# A minibinder against a nucleotidyltransferase family protein

The surface covered by the binder was a group of strands and adjoining loops on a nucleotidyltransferase family protein from Actinomycetota, where a nonpolar patch lay among charged side chains. A 63-residue minibinder met it mainly through helices 3 and 4. All structures and binding effects described here were computed, not measured.

Target sequence: MRFDPYQILRILAKHEVDHIVVGGIGGVLHGSPMPTDDLDIVPALQKTNLDHLANALNEINARLQLADEPEGIKIDFSGKDLQRWIVDFRFLNLSTDFGRLDILHKPAGTSGYQDLAAQAEHLNLEDLEVRVAALEDIIRSKQAVGRERDLEQLPTLRLLLERKKTGIRPGQEVFFPWELSEIKGTVVEIRGAGPAAQAMVRVKVPGGGDEVLPLAVRHLRPVTR

Starting binder sequence: SEERIKYYVNLAKGFNLEEYMEFFKNHSKKEILDTMEYMAADPKYDDLSLEFVGSYIKYLAQQ

Modelled complex:
Amino acid sequence: MRFDPYQILRILAKHEVDHIVVGGIGGVLHGSPMPTDDLDIVPALQKTNLDHLANALNEINARLQLADEPEGIKIDFSGKDLQRWIVDFRFLNLSTDFGRLDILHKPAGTSGYQDLAAQAEHLNLEDLEVRVAALEDIIRSKQAVGRERDLEQLPTLRLLLERKKTGIRPGQEVFFPWELSEIKGTVVEIRGAGPAAQAMVRVKVPGGGDEVLPLAVRHLRPVTR
Amino acid sequence: SEERIKYYVNLAKGFNLEEYMEFFKNHSKKEILDTMEYMAADPKYDDLSLEFVGSYIKYLAQQ
């Protein structure tokens, strides 16, 4: 199956669907290296928005996934049907021309759209601005679900959150401990995640030129004003 | 190779400054950076990694 979340998100934007990306793609947009093969969203539940969502779902040929139907069931979505499906069944599992799409009412550990919206961020996917749940909220939800596969992701997501809070990113000036003091450098690239994360740092060598060195992110301190 | 990198890591555990300078003089930049990267990937090498990187910066400053 061809999974193209960019196309799904582009069509959601085309139809002016108010939604928040969560789950695995939410993690990837925050920098997670973990692979994922479906898109999870939480829509605003106002009737006008659900009408917009219905139009988007029909454009991507959304089909309701059922246990005994490998192709899914094509239905003609309407805003009233979506309200009933999303609210009453808690989530809606769909297959589309661009891959899997799950629509959730209230992800575990949250009270739904308004809860997620409070800290949601605007991040870019190519030329598309996407509204994404905060890393804190993705972590909160995975911890509340409590399945082994979700809990196994938490260490990586927590390290990403810590790195984001420290500001260690490409272009960031950093200090590295050297000679009972510090030497300054600029991050060129981040490699890997978790405790093994490394930064390629352009260090200005005293009395010399610049050198790019592979330094452990855990040894770096961001330069603050 | 990973075997050669592990060998270099073990040698570096006993280096004084002169031994660091001799090592950097006699090995390629790629070998030095690969060894550095190997140490950076595991916190058990934190002290060695800091010493190795610091010594390499000193070596470069003297060139």

Each variant was built on and compared with the reference, meaning the best design so far, initially the starting binder.

## The nonpolar patch and its charged borders

With leucine 33 changed to phenylalanine and isoleucine 57 to threonine, predicted binding worsened greatly. Binder Ile57, in helix 4, had rested against target Phe176, Trp178, Ile183 and Leu213, whereas Leu33, in helix 3, only grazed the surface. The variant could not be placed reliably, perhaps because small, polar threonine covered that patch poorly, although the bulkier phenylalanine may have contributed.

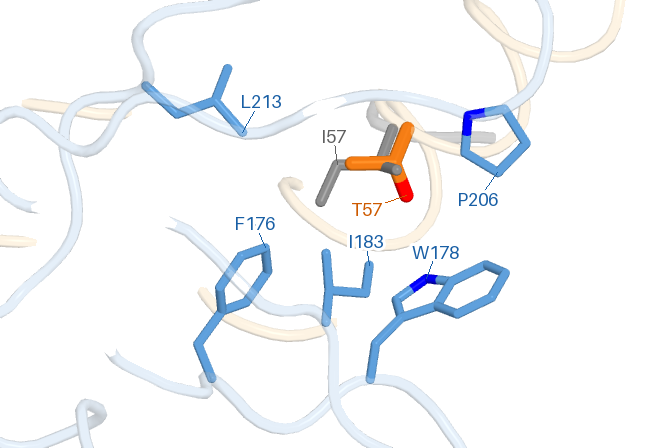
Isoleucine 57 to threonine near target Phe176, Trp178, Ile183 and Leu213, with the old side chain gray, the new one orange and target residues blue. Throughout, dashed lines are the polar contacts of just the one model drawn; a bond that most other predictions lack is treated as absent in the text.

For this binder, changing lysine 29 to alanine, methionine 39 to phenylalanine and aspartate 46 to phenylalanine was predicted to hinder binding severely. Binder Lys29, in helix 3, had formed a salt bridge with target Glu211. Asp46, in helix 4, had formed another with target Arg218, which Met39 only brushed, and a hydrogen bond to target His219. No dependable complex emerged, plausibly because both charge pairs were removed.

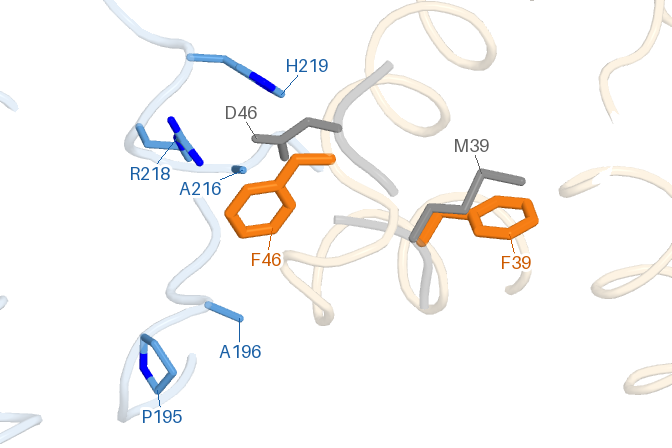
Aspartate 46 and methionine 39, each changed to phenylalanine, near target Ala216, Arg218 and His219.

The binder carrying leucine 50 to phenylalanine, isoleucine 57 to arginine and lysine 58 to glutamate fell far below the reference in modelled binding. Along helix 4, Leu50 had contacted target Phe176 and His219, and Lys58 had paired with target Glu179. The new arrangement was uncertain, but arginine on a nonpolar patch and glutamate facing another acid were both likely liabilities.

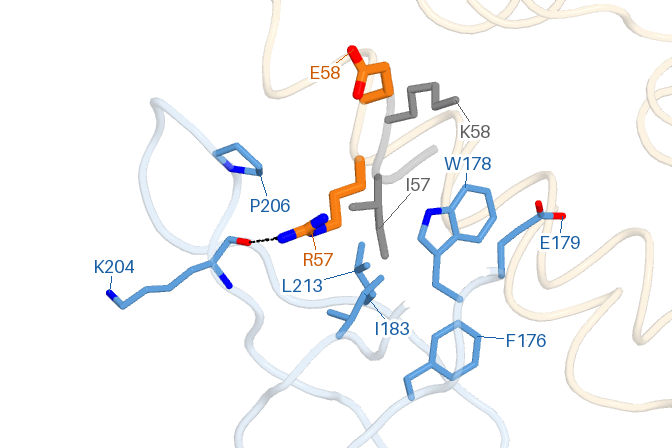
Isoleucine 57 to arginine and lysine 58 to glutamate, near target Phe176, Trp178 and Glu179.

Predicted binding of the variant with lysine 29 to leucine, methionine 36 to isoleucine and glycine 54 to serine lagged far behind the reference. Binder Met36, in helix 3, had lain against target Leu213 and Pro214, and Gly54, in helix 4, had made a backbone hydrogen bond to target Trp178. Without a trustworthy structure, loss of the Lys29 salt bridge and crowding by serine remained only possible causes.

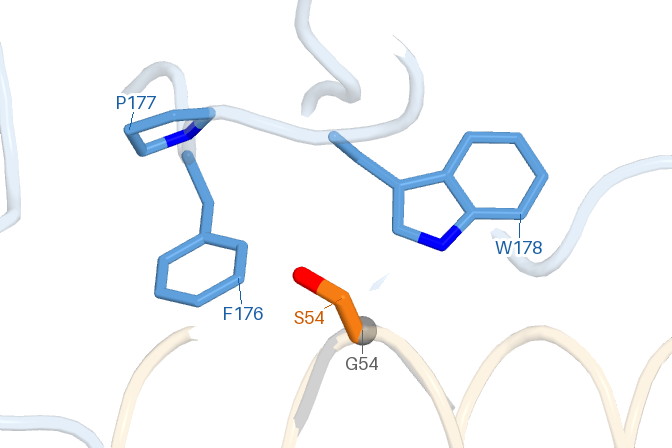
Glycine 54 to serine, beside target Phe176, Pro177 and Trp178.

For alanine 41 to aspartate, glycine 54 to serine and lysine 58 to arginine, the computed verdict on binding was strongly unfavorable. Ser54 kept the backbone bond to target Trp178, Arg58 kept the salt bridge to target Glu179, and Asp41, in helix 3, gained a hydrogen bond to target Gln198. Binder Asp42 lost its backbone bond to target Arg218, but the contacts did not readily explain so large a decline.

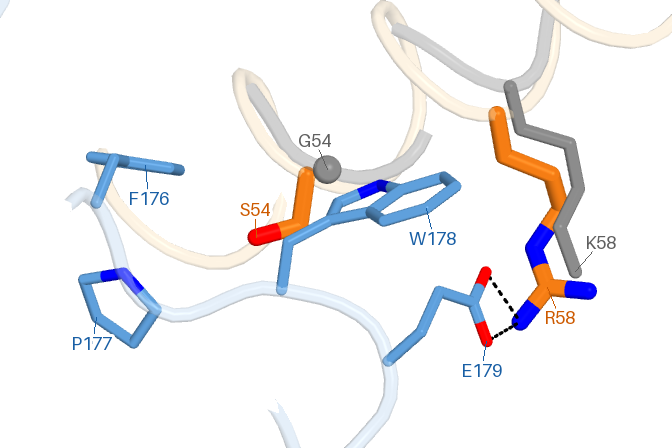
Glycine 54 to serine and lysine 58 to arginine, near target Trp178 and Glu179.

Changing proline 43, isoleucine 57 and alanine 61 each to lysine hurt predicted binding badly. Pro43, in a binder loop, had leaned on target Arg218, while Ala61, in helix 4, had skimmed target Val205 and Pro206. No reliable binding geometry was found. As with threonine and arginine, lysine at position 57 probably suited the nonpolar patch poorly, though none of these changes was tested alone.

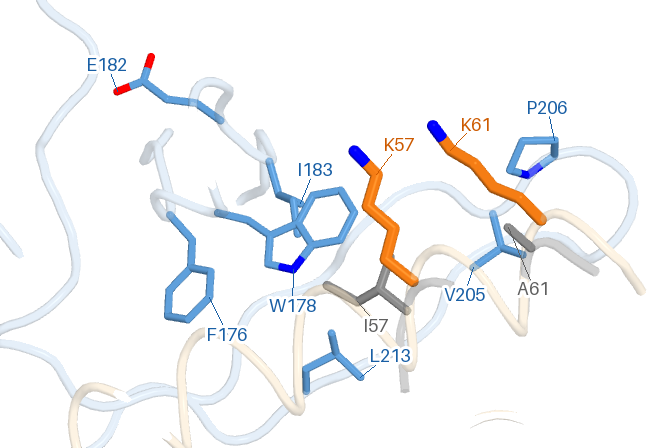
Isoleucine 57 and alanine 61, each changed to lysine, near target Phe176, Trp178, Val205 and Pro206.

## Helix 3 and the neighboring target strands

With leucine 33 changed to alanine, glutamate 37 to aspartate and lysine 58 to arginine, predicted binding worsened. Binder Glu37 had made a salt bridge to target Arg191, a backbone bond to Gln198 and close contact with Pro214. The shorter aspartate scarcely reached them, Ala33 had no lasting contact, and binder Asp42 lost its backbone bond. Arg58 retained its salt bridge and Ala61 settled against target Pro206, suggesting that the cost arose around helix 3.

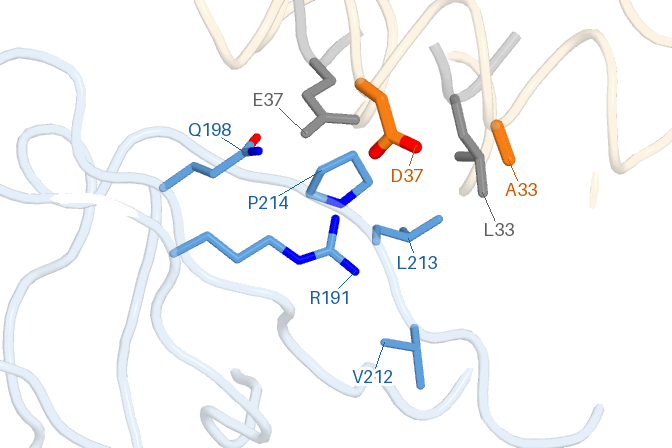
Glutamate 37 to aspartate and leucine 33 to alanine, near target Arg191, Gln198 and Pro214.

In this binder, tyrosine 7 to lysine, methionine 36 to isoleucine and serine 55 to alanine helped predicted binding, and the variant became the reference. Ile36 stayed against target Pro214 but gave up Leu213, while positions 7 and 55, in helices 1 and 4, had no persistent target contact before or after. The contacts left the gain unexplained, although alanine may have stabilized its helix.

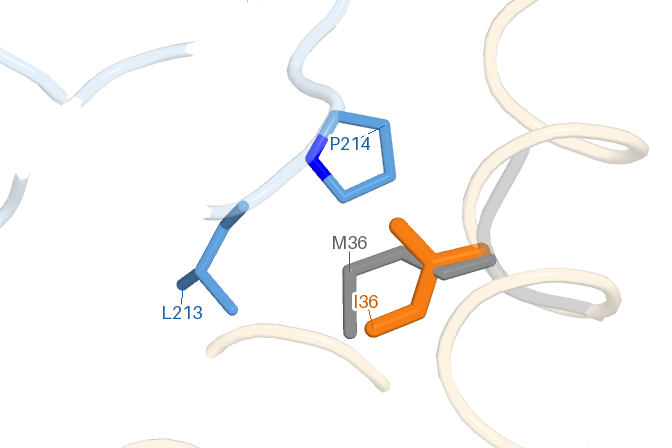
Methionine 36 to isoleucine, beside target Leu213 and Pro214.

The binder bearing alanine 41 to isoleucine, aspartate 46 to asparagine and leucine 60 to isoleucine greatly underperformed the new reference in modelled binding. Neutral Asn46 hydrogen-bonded to target Arg218 but lacked the salt bridge and the bond to His219, a plausible cost. Position 41 remained marginal, and position 60, in helix 4, still met target Val205 and Glu211. Binder Glu37 and Ala40 also lost interactions with target Gln198.

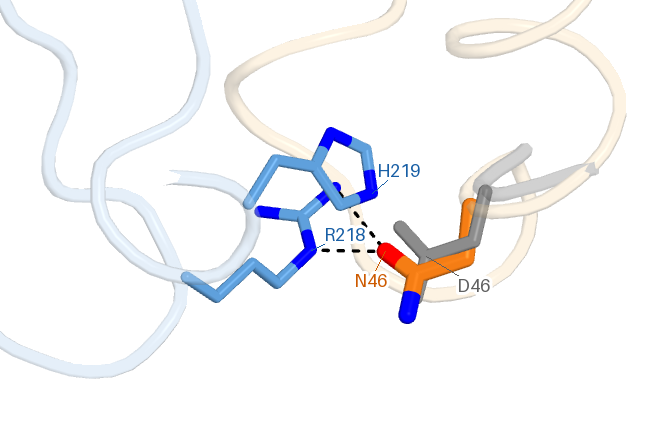
Aspartate 46 to asparagine, beside target Arg218 and His219.

Computed binding of the variant with alanine 41 to arginine and leucine 60 to methionine fell short of the reference. Arg41 only brushed target Pro195, Ala196 and Gln198, while Met60 kept leucine's partners and added target Leu213. These contacts did not explain the decline, though both new side chains were more flexible and perhaps costlier to order.

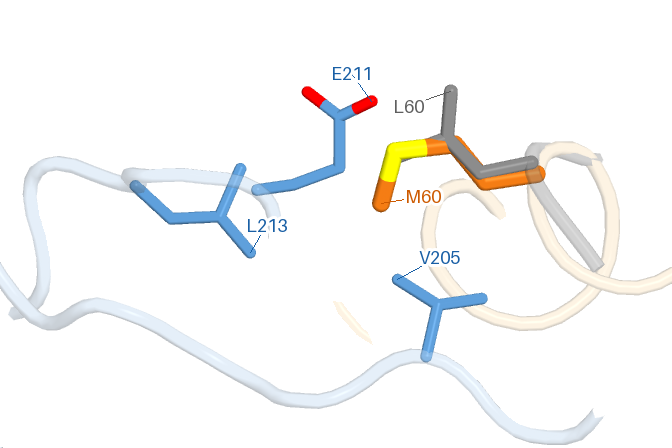
Leucine 60 to methionine, near target Val205, Glu211 and Leu213.

For alanine 40 to aspartate and alanine 61 to leucine, the binding prediction was very unfavorable. Binder Ala40, in helix 3, had fitted against target Gln198 and Ala216 and made a backbone bond to Arg218. The variant had no dependable placement. A larger, charged residue may not have fitted that site, but an effect of leucine at the lightly engaged position 61 could not be excluded.

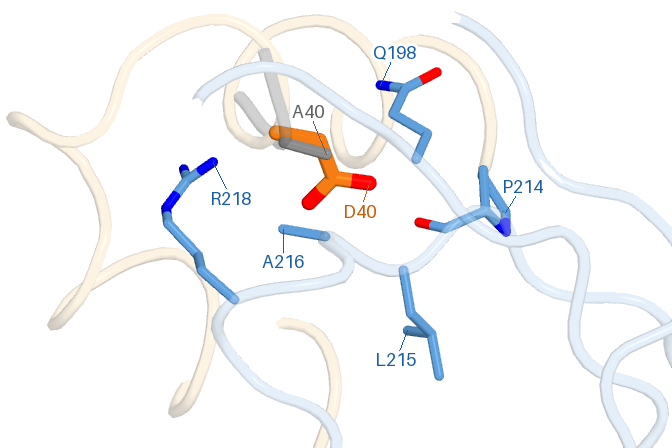
Alanine 40 to aspartate, near target Gln198, Ala216 and Arg218.

## Around target Arg218 and His219

Changing aspartate 46 to leucine and lysine 58 to glutamate hurt predicted binding. Leu46 still touched target Arg218 but could not pair with its charge. Glu58 lay against target Trp178 and hydrogen-bonded to it, yet sat near the like-charged Glu179. The loss of both salt bridges probably mattered. Binder Ala40 and Asp42 also lost their backbone bonds to Arg218, and Ala40 its contact with target Ala216.

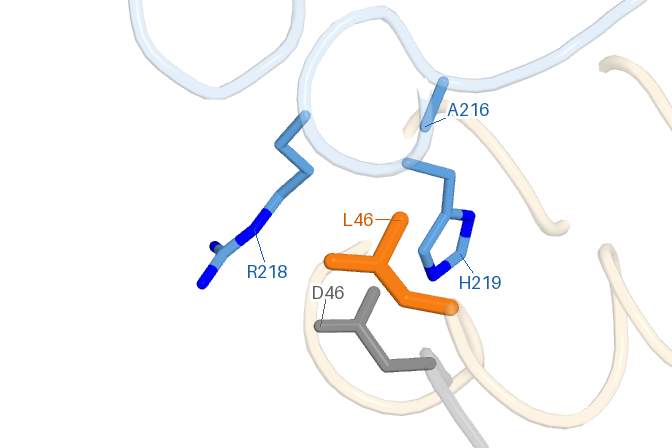
Aspartate 46 to leucine, near target Ala216, Arg218 and His219.

With leucine 33 changed to phenylalanine, methionine 39 to aspartate and aspartate 46 to leucine, modelled binding deteriorated sharply. The two helix 3 residues had made only glancing contacts, whereas Asp46 had bonded to target Arg218 and His219. No credible complex was obtained, suggesting that an acid at position 39 could not stand in for Asp46, at least alongside Phe33.

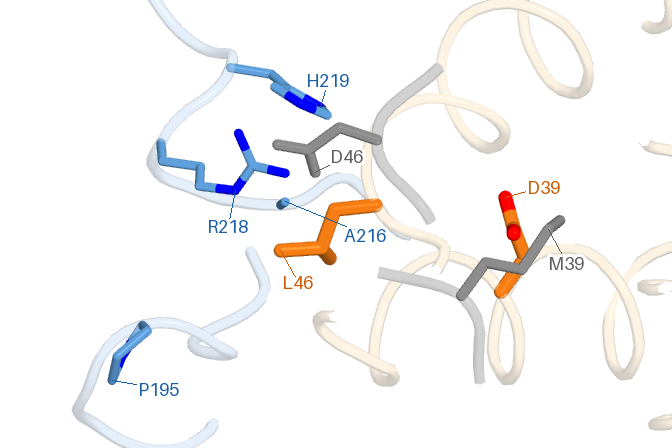
Aspartate 46 to leucine and methionine 39 to aspartate, near target Arg218 and His219.

For this binder, glutamate 19 to aspartate, glutamate 22 to aspartate and serine 49 to asparagine aided predicted binding, and all were carried into the reference. Positions 19 and 22, in helix 2, made no sustained target contact in either form. Asn49, in helix 4, grazed target His219 as serine had, and binder Asp42 lost its backbone bond to target Arg218. Nothing in these contacts accounted for the gain.

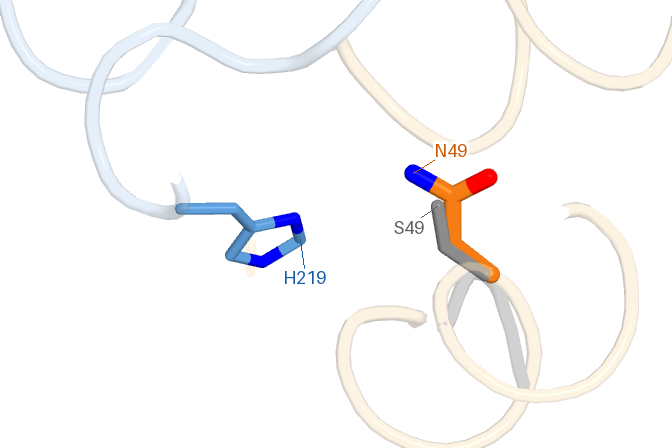
Serine 49 to asparagine, beside target His219.

## Around target Trp178, Gln198 and Pro214

The binder carrying lysine 29 to asparagine, isoleucine 36 to glutamate and glycine 54 to glutamine was predicted to bind far less well than the reference. Its position on the target was unresolved. Each change offered a possible cause: asparagine removed the charge facing target Glu211, glutamate brought a charge to nonpolar Pro214, and glutamine added bulk where the binder approached Trp178.

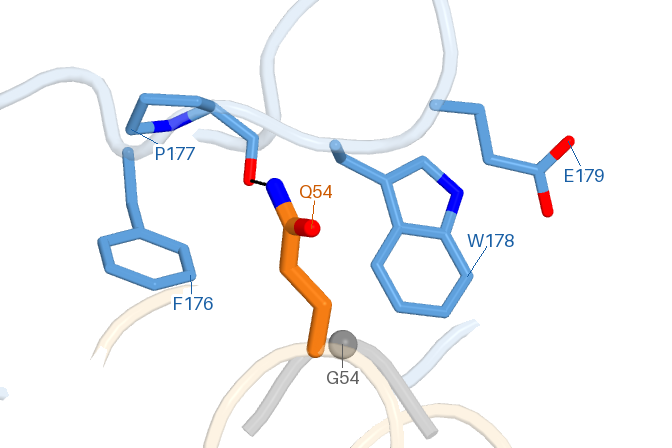
Glycine 54 to glutamine, near target Phe176, Pro177 and Trp178.

Predicted binding of the variant with glutamate 37 to serine and alanine 61 to serine surpassed that of the reference, which this variant replaced. Ser37 kept the backbone bond to target Gln198 and the contact with Pro214, and added a further hydrogen bond to Gln198. Ser61 lightly touched target Val205, Pro206 and Gly207. A small hydroxyl group may have suited position 37 better than either acid, though the changes were not separated.

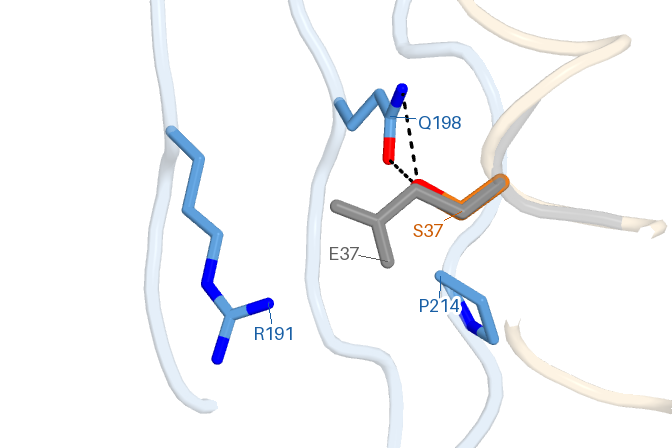
Glutamate 37 to serine, near target Arg191, Gln198 and Pro214.

For leucine 33 to lysine and proline 43 to valine, the computed verdict on binding was about neutral, and the reference was retained. Leu33 by then rested on target Pro214. Lys33 kept that contact, reached target Leu213, formed a salt bridge with Glu211 and hydrogen-bonded to the Val212 backbone. Val43, like proline, lay against target Arg218. Binder Lys29 gained close contact with Glu211, while Asp46 no longer nestled against target His219. The cost of removing water from lysine may have offset its new bonds.

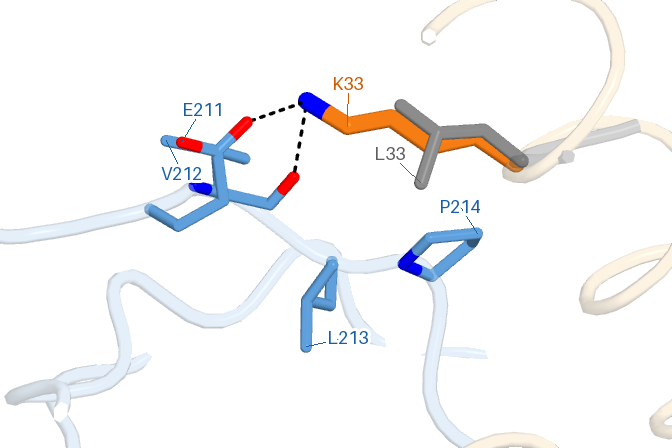
Leucine 33 to lysine, near target Glu211, Val212, Leu213 and Pro214.

## The interface as a whole

The best design was the variant that introduced Ser37 and Ser61, which also inherited Lys7, Asp19, Asp22, Ile36, Asn49 and Ala55. Its predicted binding was far better than that of the starting binder, and its interface was modelled with confidence.

Final binder sequence: SEERIKKYVNLAKGFNLEDYMDFFKNHSKKEILDTISYMAADPKYDDLNLEFVGAYIKYLSQQ

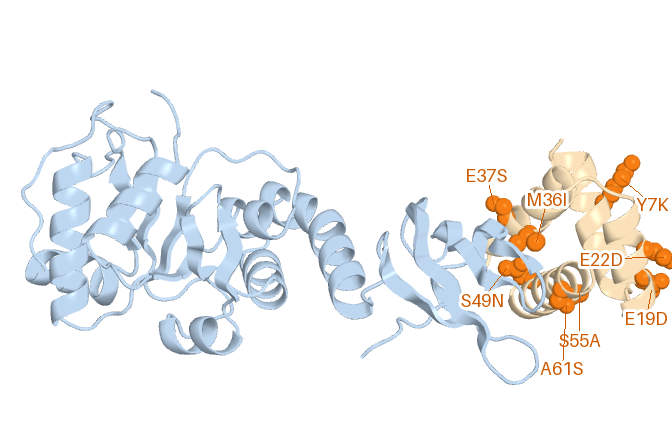
The final complex, with the target pale blue, the binder pale orange and side chains that differ from the start as orange spheres.

The predictions favored a nonpolar face on helix 4, with binder Leu50, Val53, Tyr56, Ile57 and Leu60 covering target Phe176, Trp178, Ile183, Val205, Leu213 and Leu215, and with glycine at position 54. Around that face they favored complementary charges: binder Lys29 opposite target Glu211, Asp46 opposite Arg218 and Lys58 opposite Glu179. On helix 3, the preferred design placed Leu33 and Ile36 against target Pro214, a small hydrogen-bonding Ser37 at target Gln198, and a compact Ala40 against target Gln198 and Ala216.

The predictions disfavored variants with polar or charged residues at position 57, side chains at 54, acids at 36 or 40, or any of those charge pairs broken. Because every variant combined changes, these preferences remained inferences. Added contacts did not ensure better predicted binding, and some gains came with no new target contact at all.